Designing a minibinder against a Lymphocystivirus CARD domain-containing protein

This site on the CARD domain-containing protein of Lymphocystivirus posed a problem of mixed chemistry. Aromatic and aliphatic side chains lay among charged groups, amides and loop backbone, so a binder had to cover greasy surface without leaving polar atoms buried and unpaired.

The target sequence, possibly just one domain of the protein: MRTMNDVDILFKNRVMFIGNLSLSVINGLLDRLLEVKVFTESELEYCNEELKTKSDKIRFLVDSCRNKGNIASNIFLRVLYKLDNDVFSMIKF

The starting minibinder, 85 residues long: MTKQETFDLLEKEGIKSIVEQTGGKVSLKEAKKLIKEAKEIALKKKNIDKQIHHLFLAIFIILKGLGLDYKKVLEIYEAYKKANQ

Computed backbone of the complex, before any changes:
């Protein structure tokens, strides 16, 4: 019986997040991730100013958390669970 | 085991896992608060199967974030999935 680490959970659900996260939730994720210091202000500015589509913002969020590791990926999931419990409930693992 | 019994067992085992594995660093009161928050959100789901899924996933992510063993909680959920396939 294999269990996924949090980086793998983010990757498995990457397409689902792209299809289901709203811009409002994306902004909430960015704000919360900054607050807990997973993201820097520069990363928020980059996401807000340089990424033009919702899909690109989601790719950045998901991939940045994955690249930062299991702790950052776990925080993404815990923040998502508070911000959009419907999308959280769609997660496969 | 009924689906309601699965839900109740996940809650109970989630609390127990946190308190026992942290050696009491997370008190019983604190563990109950954390799991009760997850339970309250789960209860908003439309049916018992979605409630069980949400509660398990929330507890699973919480235990992983605390660096704790989640095997007992996972076993409860897997038994439920097997019984309901």
């Amino acid at each position: 019986m294999r269990t996924m680490n949090d980086v793998d959970i983010l990757f498995k659900n990457r397409v689902m997040f792209i299809g289901n996260l709203s811009l409002s939730v994306i902004n909430g994720l960015l704000d919360r991730l900054l607050e807990v210091k997973v993201f820097t202000e520069s990363e928020l500015e980059y996401c807000n100013e340089e990424l033009k589509t919702k899909s690109d913002k989601i790719r950045f969020l998901v991939d940045s958390c994955r690249n930062k590791g299991n702790i950052a990926s776990n925080i993404f999931l815990r923040v998502l669970y508070k911000l959009d419990n419907d999308v959280f409930s769609m997660i496969k693992f | 085991m009924t689906k309601q019994e699965t839900f109740d067992l996940l809650e109970k085992e989630g609390i127990k896992s946190i308190v026992e594995q942290t050696g009491g660093k997370v008190s019983l009161k604190e563990a109950k608060k954390l799991i009760k928050e997850a339970k309250e959100i789960a209860l908003k789901k439309k049916n018992i199967d979605k409630q069980i899924h949400h509660l398990f996933l929330a507890i699973f992510i919480i235990l992983k974030g605390l660096g704790l063993d989640y095997k007992k909680v996972l076993e409860i959920y897997e038994a439920y999935k097997k019984a309901n396939q």

All structures and effects on binding were computed, with each verdict resting on a prediction model's assessment of the interface rather than on measurement.

In the starting complex, binder helix 3 supplied most of the interface. Its H54, L57, A58 and I61 covered a patch formed by target L77, Y81, F88, I91 and F93, while its H53 hydrogen-bonded to the backbone of target S89 and I91. Binder H53, F56 and Y77 also gathered around target F93. At the edges, binder K45 paired with target D86, binder K64 lay against target N5 and D6, and helix 4 met the target's N-terminus. Each variant was made by editing the best binder so far, called the reference.

1. The combination of I41M, I61V and Y70F ranked far worse than the starting design. In the reference, binder I41 on helix 2 had rested on target Y81 and N85, binder I61 on target L77, R78 and F88, and the binder's loop residue Y70 on target T3. The variant could not be placed reliably on the target, so there were no new contacts to interpret, and no single edit could be blamed.

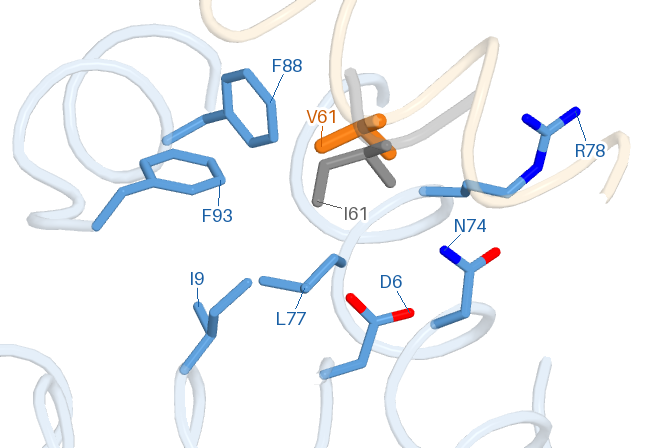
The I61V edit near target L77, R78 and F88, with the old side chain gray, the new one orange and target residues blue. The close-ups each come from a single predicted structure, whose polar contacts are dashed; a bond that most other predictions lack is treated as absent in the text.

2. I61K was predicted to impair binding severely. The isoleucine had sat against target L77, R78 and F88, and with lysine no dependable binding arrangement emerged. Pushing a positive charge into a largely nonpolar spot, next to an arginine, was probably too costly.

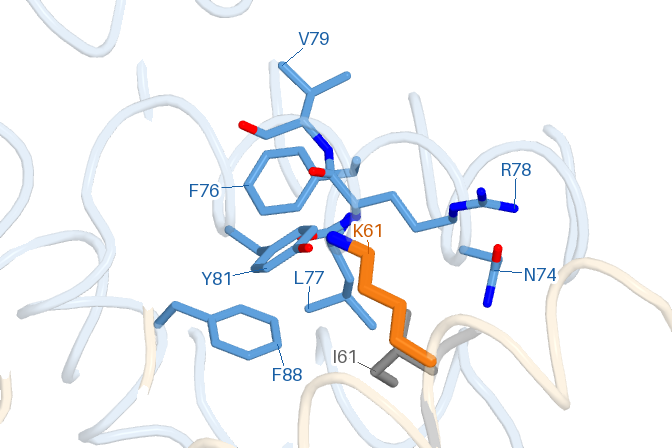
I61K, with the variant superimposed on the earlier design's pose, among target N74, L77, R78, Y81 and F88.

3. K64R, on helix 3, was computed to be highly favorable. The lysine had merely leaned against target N5 and D6. Arginine stayed in touch with N5, formed a salt bridge with D6 and hydrogen-bonded to the backbone of target M4, while binder K45 gained contact with target S89. The broad guanidinium group can serve several acceptors at once, which likely suited this polar edge. This variant became the reference.

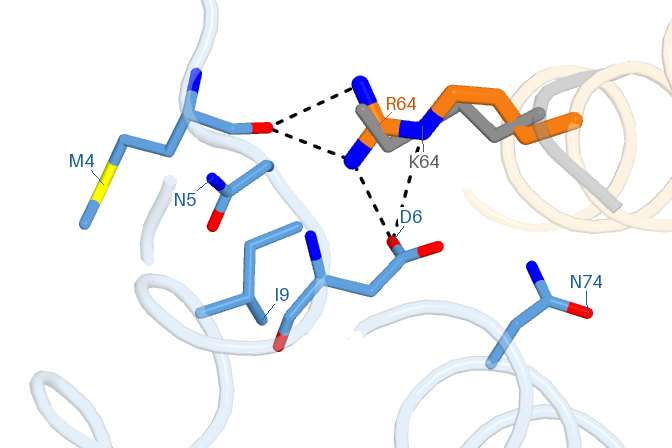
K64R beside target M4, N5 and D6.

4. With H54F, also on helix 3, the design was expected to be a stronger binder. Histidine had touched target Y81 and F88 and hydrogen-bonded to target S89. Phenylalanine gave up that bond but fitted against target Y81, N85, F88 and S89. A nonpolar ring between the target's aromatics seemed worth the trade, even though binder K45 lost its S89 contact and a hydrogen bond to the N85 backbone. The edit joined K64R in the reference.

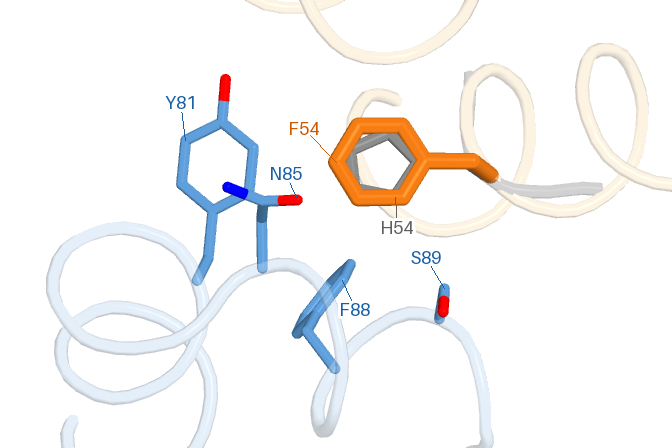
H54F among target Y81, N85, F88 and S89.

5. On its own, I61V ranked about level with the reference and was not kept. Valine preserved both the backbone hydrogen bond to target N74 and the contacts with target L77, R78 and F88. A smaller branched hydrocarbon was apparently enough here, which made it an unlikely sole cause of the result in variant 1, although the background differed.

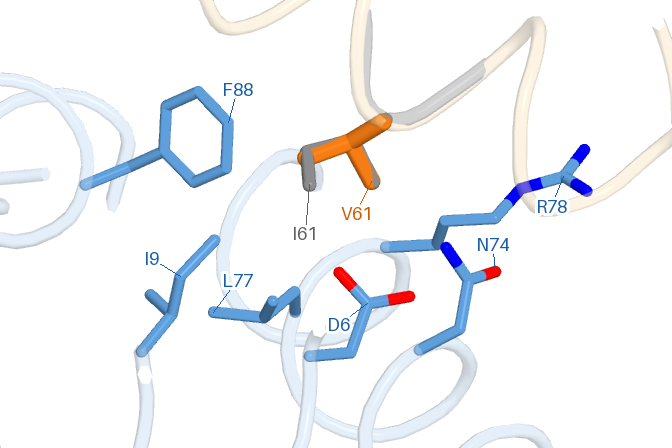
I61V with target N74, L77, R78 and F88.

6. Y70M, in the loop before helix 4, was computed to be strongly unfavorable. The tyrosine had only grazed target T3, and methionine found no lasting partner. Elsewhere, despite gains such as binder I41 reaching target K82, binder H53 lost its bonds to the backbone of target S89 and I91 and its contact with target F93. The tyrosine may therefore have helped set how the whole binder sat.

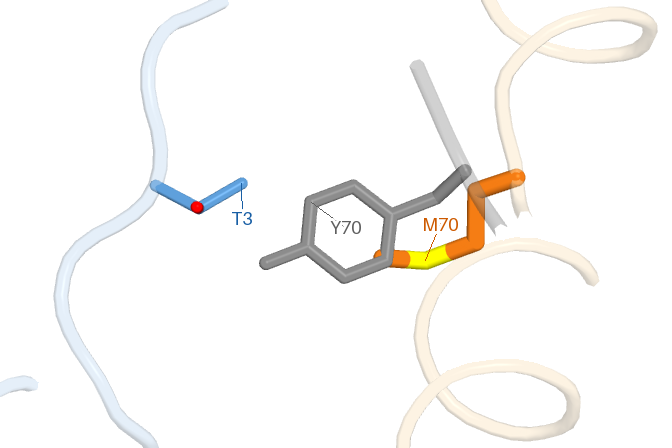
Y70M near target T3.

7. Adding a hydroxyl through F54Y was predicted to impair binding greatly. Tyrosine made hydrogen bonds to target D86 and S89 but left target Y81 and F88, which phenylalanine had contacted. Binder H53 again let go of target S89, I91 and F93. Satisfying the hydroxyl plausibly drew the ring out of its aromatic seat, at a price the new bonds could not repay.

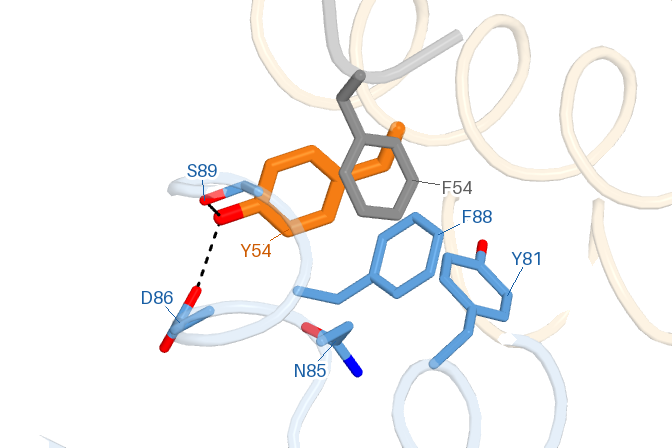
F54Y with target Y81, N85, D86, F88 and S89.

8. A variant carrying E37I, F54E and L74A ranked far worse. The edits removed the salt bridge from binder E37 to target K82, replaced the ring beside target Y81 and F88 with a carboxylate, and shortened the leucine that had met target T3. No trustworthy complex was modelled. Charge at binder position 54 was a natural suspect, but the three effects could not be separated.

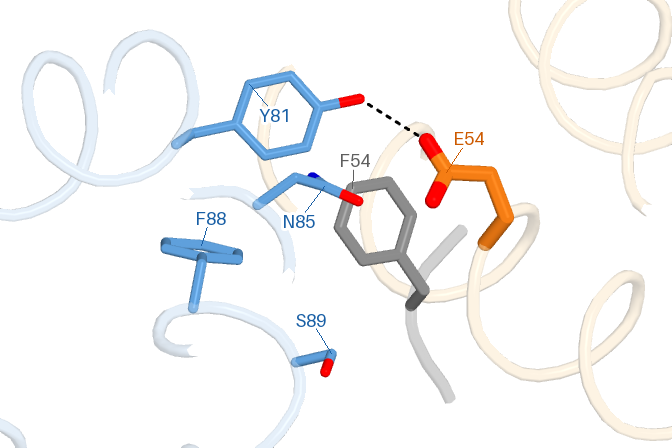
F54E near target Y81, N85, F88 and S89.

9. I41T left predicted binding essentially unchanged, and the reference stood. On helix 2, isoleucine had contacted target Y81 and N85, whereas threonine reached only N85. The lost contact seemed dispensable, perhaps because helix 3 already covered the target's tyrosine.

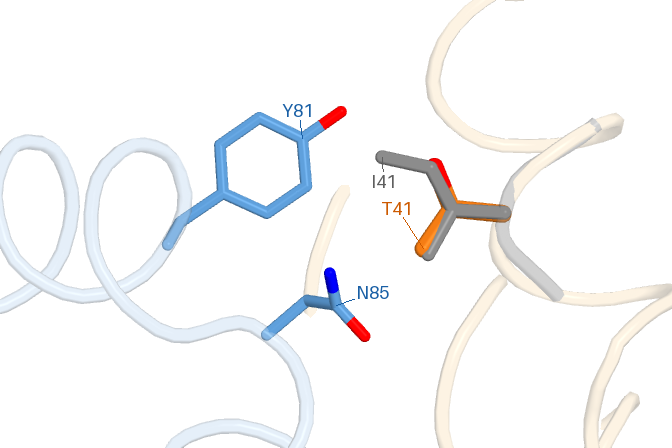
I41T beside target Y81 and N85.

10. Together, the helix 3 edits F54L, F56Y and I62L were expected to give a weaker binder. Binder L54 kept target Y81, N85 and S89 but fell short of F88, and binder Y56 lost the hold that phenylalanine had on target F93. Binder L62 just brushed target R78 from a previously uninvolved position. Binder H53 and L57 also lost contacts with target I91. Thinner coverage of the hydrophobic patch was a reasonable explanation, though not one attributable to a particular edit.

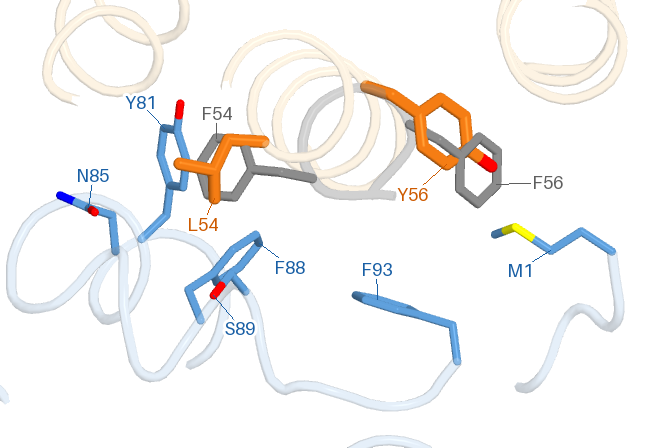
F54L and F56Y with target Y81, N85, F88, S89 and F93.

11. On helix 4, L74D was computed to be very unfavorable. Leucine had lain against target T3, while aspartate formed a salt bridge with target R2 and a hydrogen bond to its backbone. Binder F56, F60 and Y77 also met that arginine, and F60 left T3. These apparent gains did not explain the result. Possibly the cost of stripping water from the charges, or of losing leucine from the binder's own packing, outweighed them.

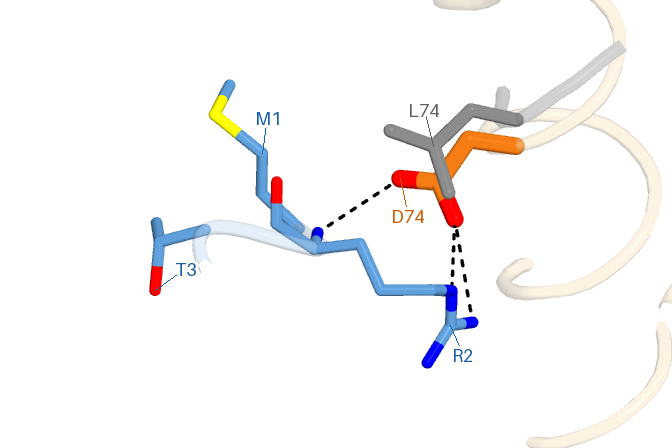
L74D next to target M1, R2 and T3.

12. L57F ranked about the same as the reference and was not adopted. Like leucine, the phenylalanine on helix 3 contacted target F88, I91 and F93. It additionally reached target I9, but binder I61 lost touch with target F88. The larger hydrophobic side chain seemed to redistribute the packing without improving it.

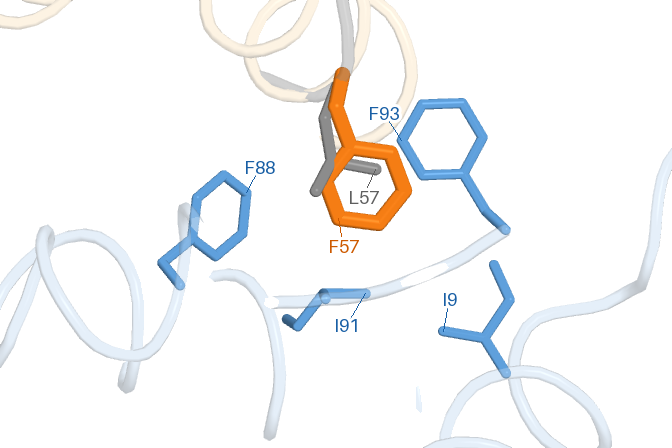
L57F among target I9, F88, I91 and F93.

13. The charge reversal K71E was computed to be roughly neutral, so the reference stayed as it was. Neither side chain at this helix 4 position engaged the target consistently, which fitted the outcome. Binder F60 lost contact with target T3 at no evident cost.

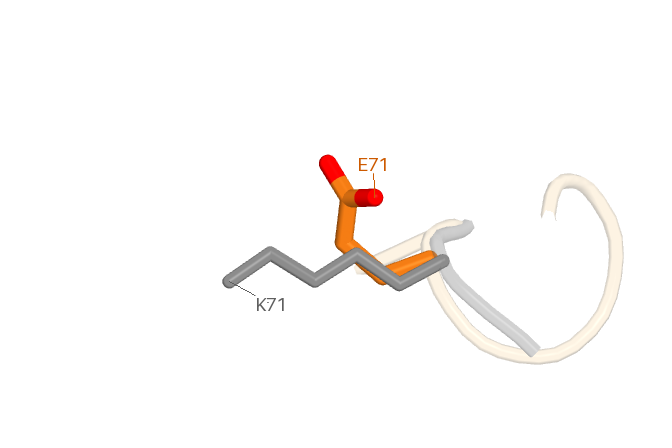
K71E, with no target residue near enough to be drawn.

14. F56Q was expected to make a much weaker binder. Glutamine on helix 3 still touched target F93, as phenylalanine had, but binder H53 and Y77 both lost their contacts with that ring. A new hydrogen bond from binder Y70 to target T3 did not compensate. Binder F56 probably organized an aromatic cluster around target F93 in a way that a flexible amide could not.

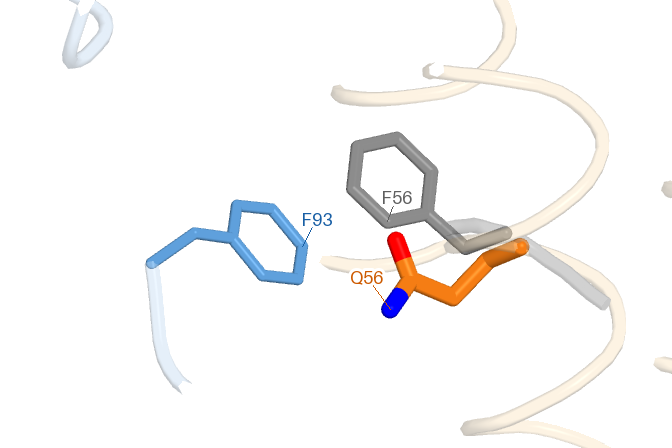
F56Q beside target F93.

15. Combining G14A, I61V and K71E was predicted to improve binding, and all three entered the reference. Binder positions 14 and 71 had no persistent target contact before or after, and V61 kept the isoleucine's partners. The changes lay at the target's N-terminus, where binder F56 and F60 gained target M4 and F60 also gained target N5. Binder F60 and L74 left target T3, and binder R64 lost its bond to the M4 backbone. Since I61V and K71E had each been neutral alone, alanine may have helped by steadying helix 1, or the edits may have cooperated.

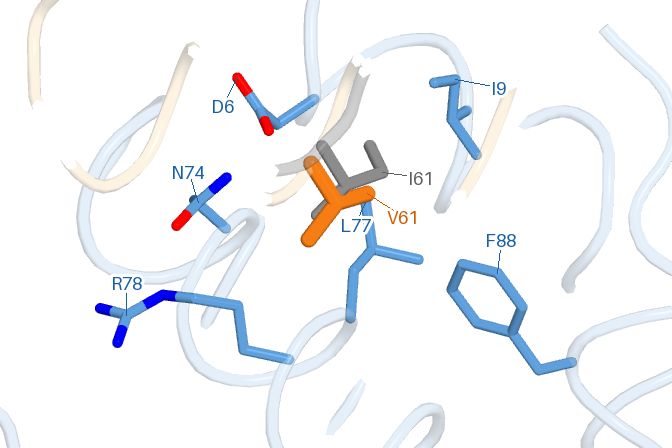
I61V amid target D6, I9, N74, L77, R78 and F88.

16. A38I, K45L and F54M together ranked far worse than the new reference. Binder I38 made fuller contact with target Y81 than alanine had, and binder M54 retained the phenylalanine's partners. In the binder's loop, however, L45 lost the lysine's salt bridge to target D86 and hydrogen bond to target N85. Binder F56 and F60 also withdrew from target M4. The missing charge pair and the loss of a rigid ring were both plausible causes, but neither was tested alone.

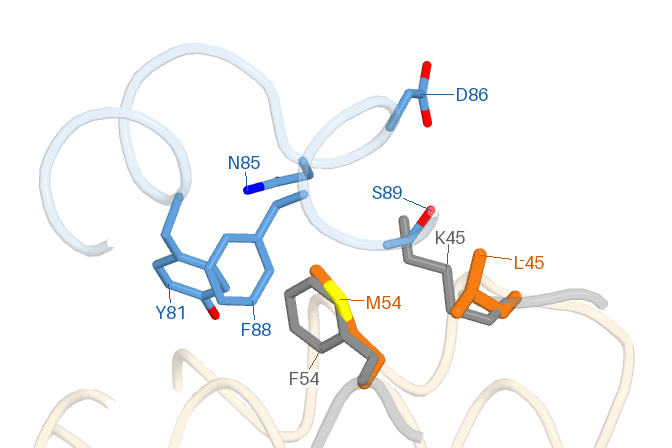
F54M and K45L with target Y81, N85, D86, F88 and S89.

17. A38R, on helix 2, was computed to be unfavorable. Alanine had scarcely reached target Y81. Arginine lay against it, but binder A58 lost its own contact with that ring, and binder F60 lost target N5. The long side chain may have crowded a surface that was already well fitted.

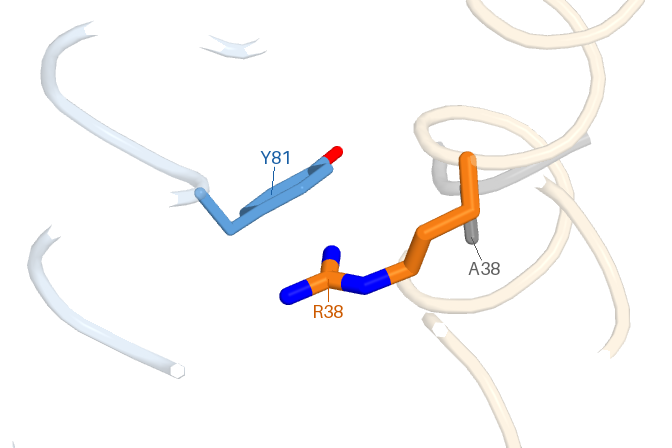
A38R next to target Y81.

18. The reversion V61I was predicted to impair binding. Both side chains met target L77, R78 and F88, and the backbone bond to target N74 persisted. With isoleucine, though, binder F60 lost target N5, and binder Y70 lost a hydrogen bond to the backbone of target M4. Valine thus contributed alongside binder A14 and E71 despite being neutral in variant 5, perhaps because its smaller size let the target's N-terminal segment settle against this version of the binder.

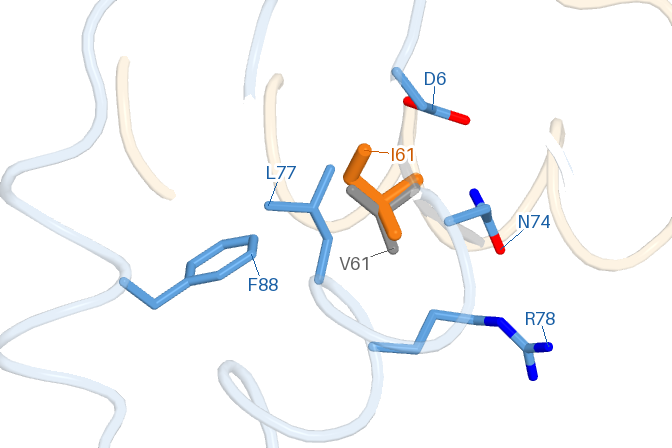
V61I with target D6, N74, L77, R78 and F88.

The best design overall was variant 15, which carried G14A, H54F, I61V, K64R and K71E. It ranked far better than the starting design, and its interface was predicted with confidence.

Its sequence: MTKQETFDLLEKEAIKSIVEQTGGKVSLKEAKKLIKEAKEIALKKKNIDKQIHFLFLAIFVILRGLGLDYEKVLEIYEAYKKANQ

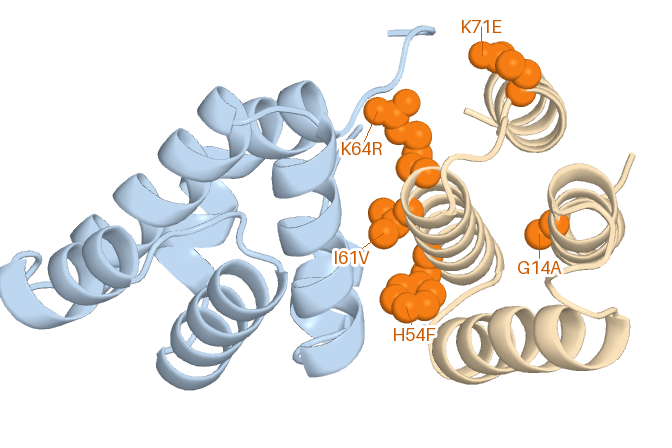
The final complex, with the target pale blue, the binder pale orange and side chains that differ from the start as orange spheres.

The predictions favored a binder that laid a nonpolar helical face across target L77, Y81, F88, I91 and F93. On the binder, that meant phenylalanine at 54 against target Y81 and F88, phenylalanine at 56 beside target F93, leucine or phenylalanine at 57, and a branched hydrocarbon at 61, preferably valine in the final background. Binder F60 extended this surface to target M4, N5 and I9.

Around that core, the predictions favored arginine at binder position 64, paired with target D6. The best design also retained binder K45 against target N85 and D86, and binder H53 against the backbone of target S89 and I91, although neither was edited alone. Binder Y70 and L74 were worth preserving despite their modest direct contacts, whereas position 41 tolerated threonine and position 71 either charge.

The changes to avoid, by these predictions, were lysine at binder position 61, aspartate at 74, a hydroxyl on the ring at 54, an amide at 56, methionine at 70 and probably extra bulk at 38. New hydrogen bonds and salt bridges were no guarantee of better computed binding, least of all when they came at the expense of contacts with the target's aromatic rings.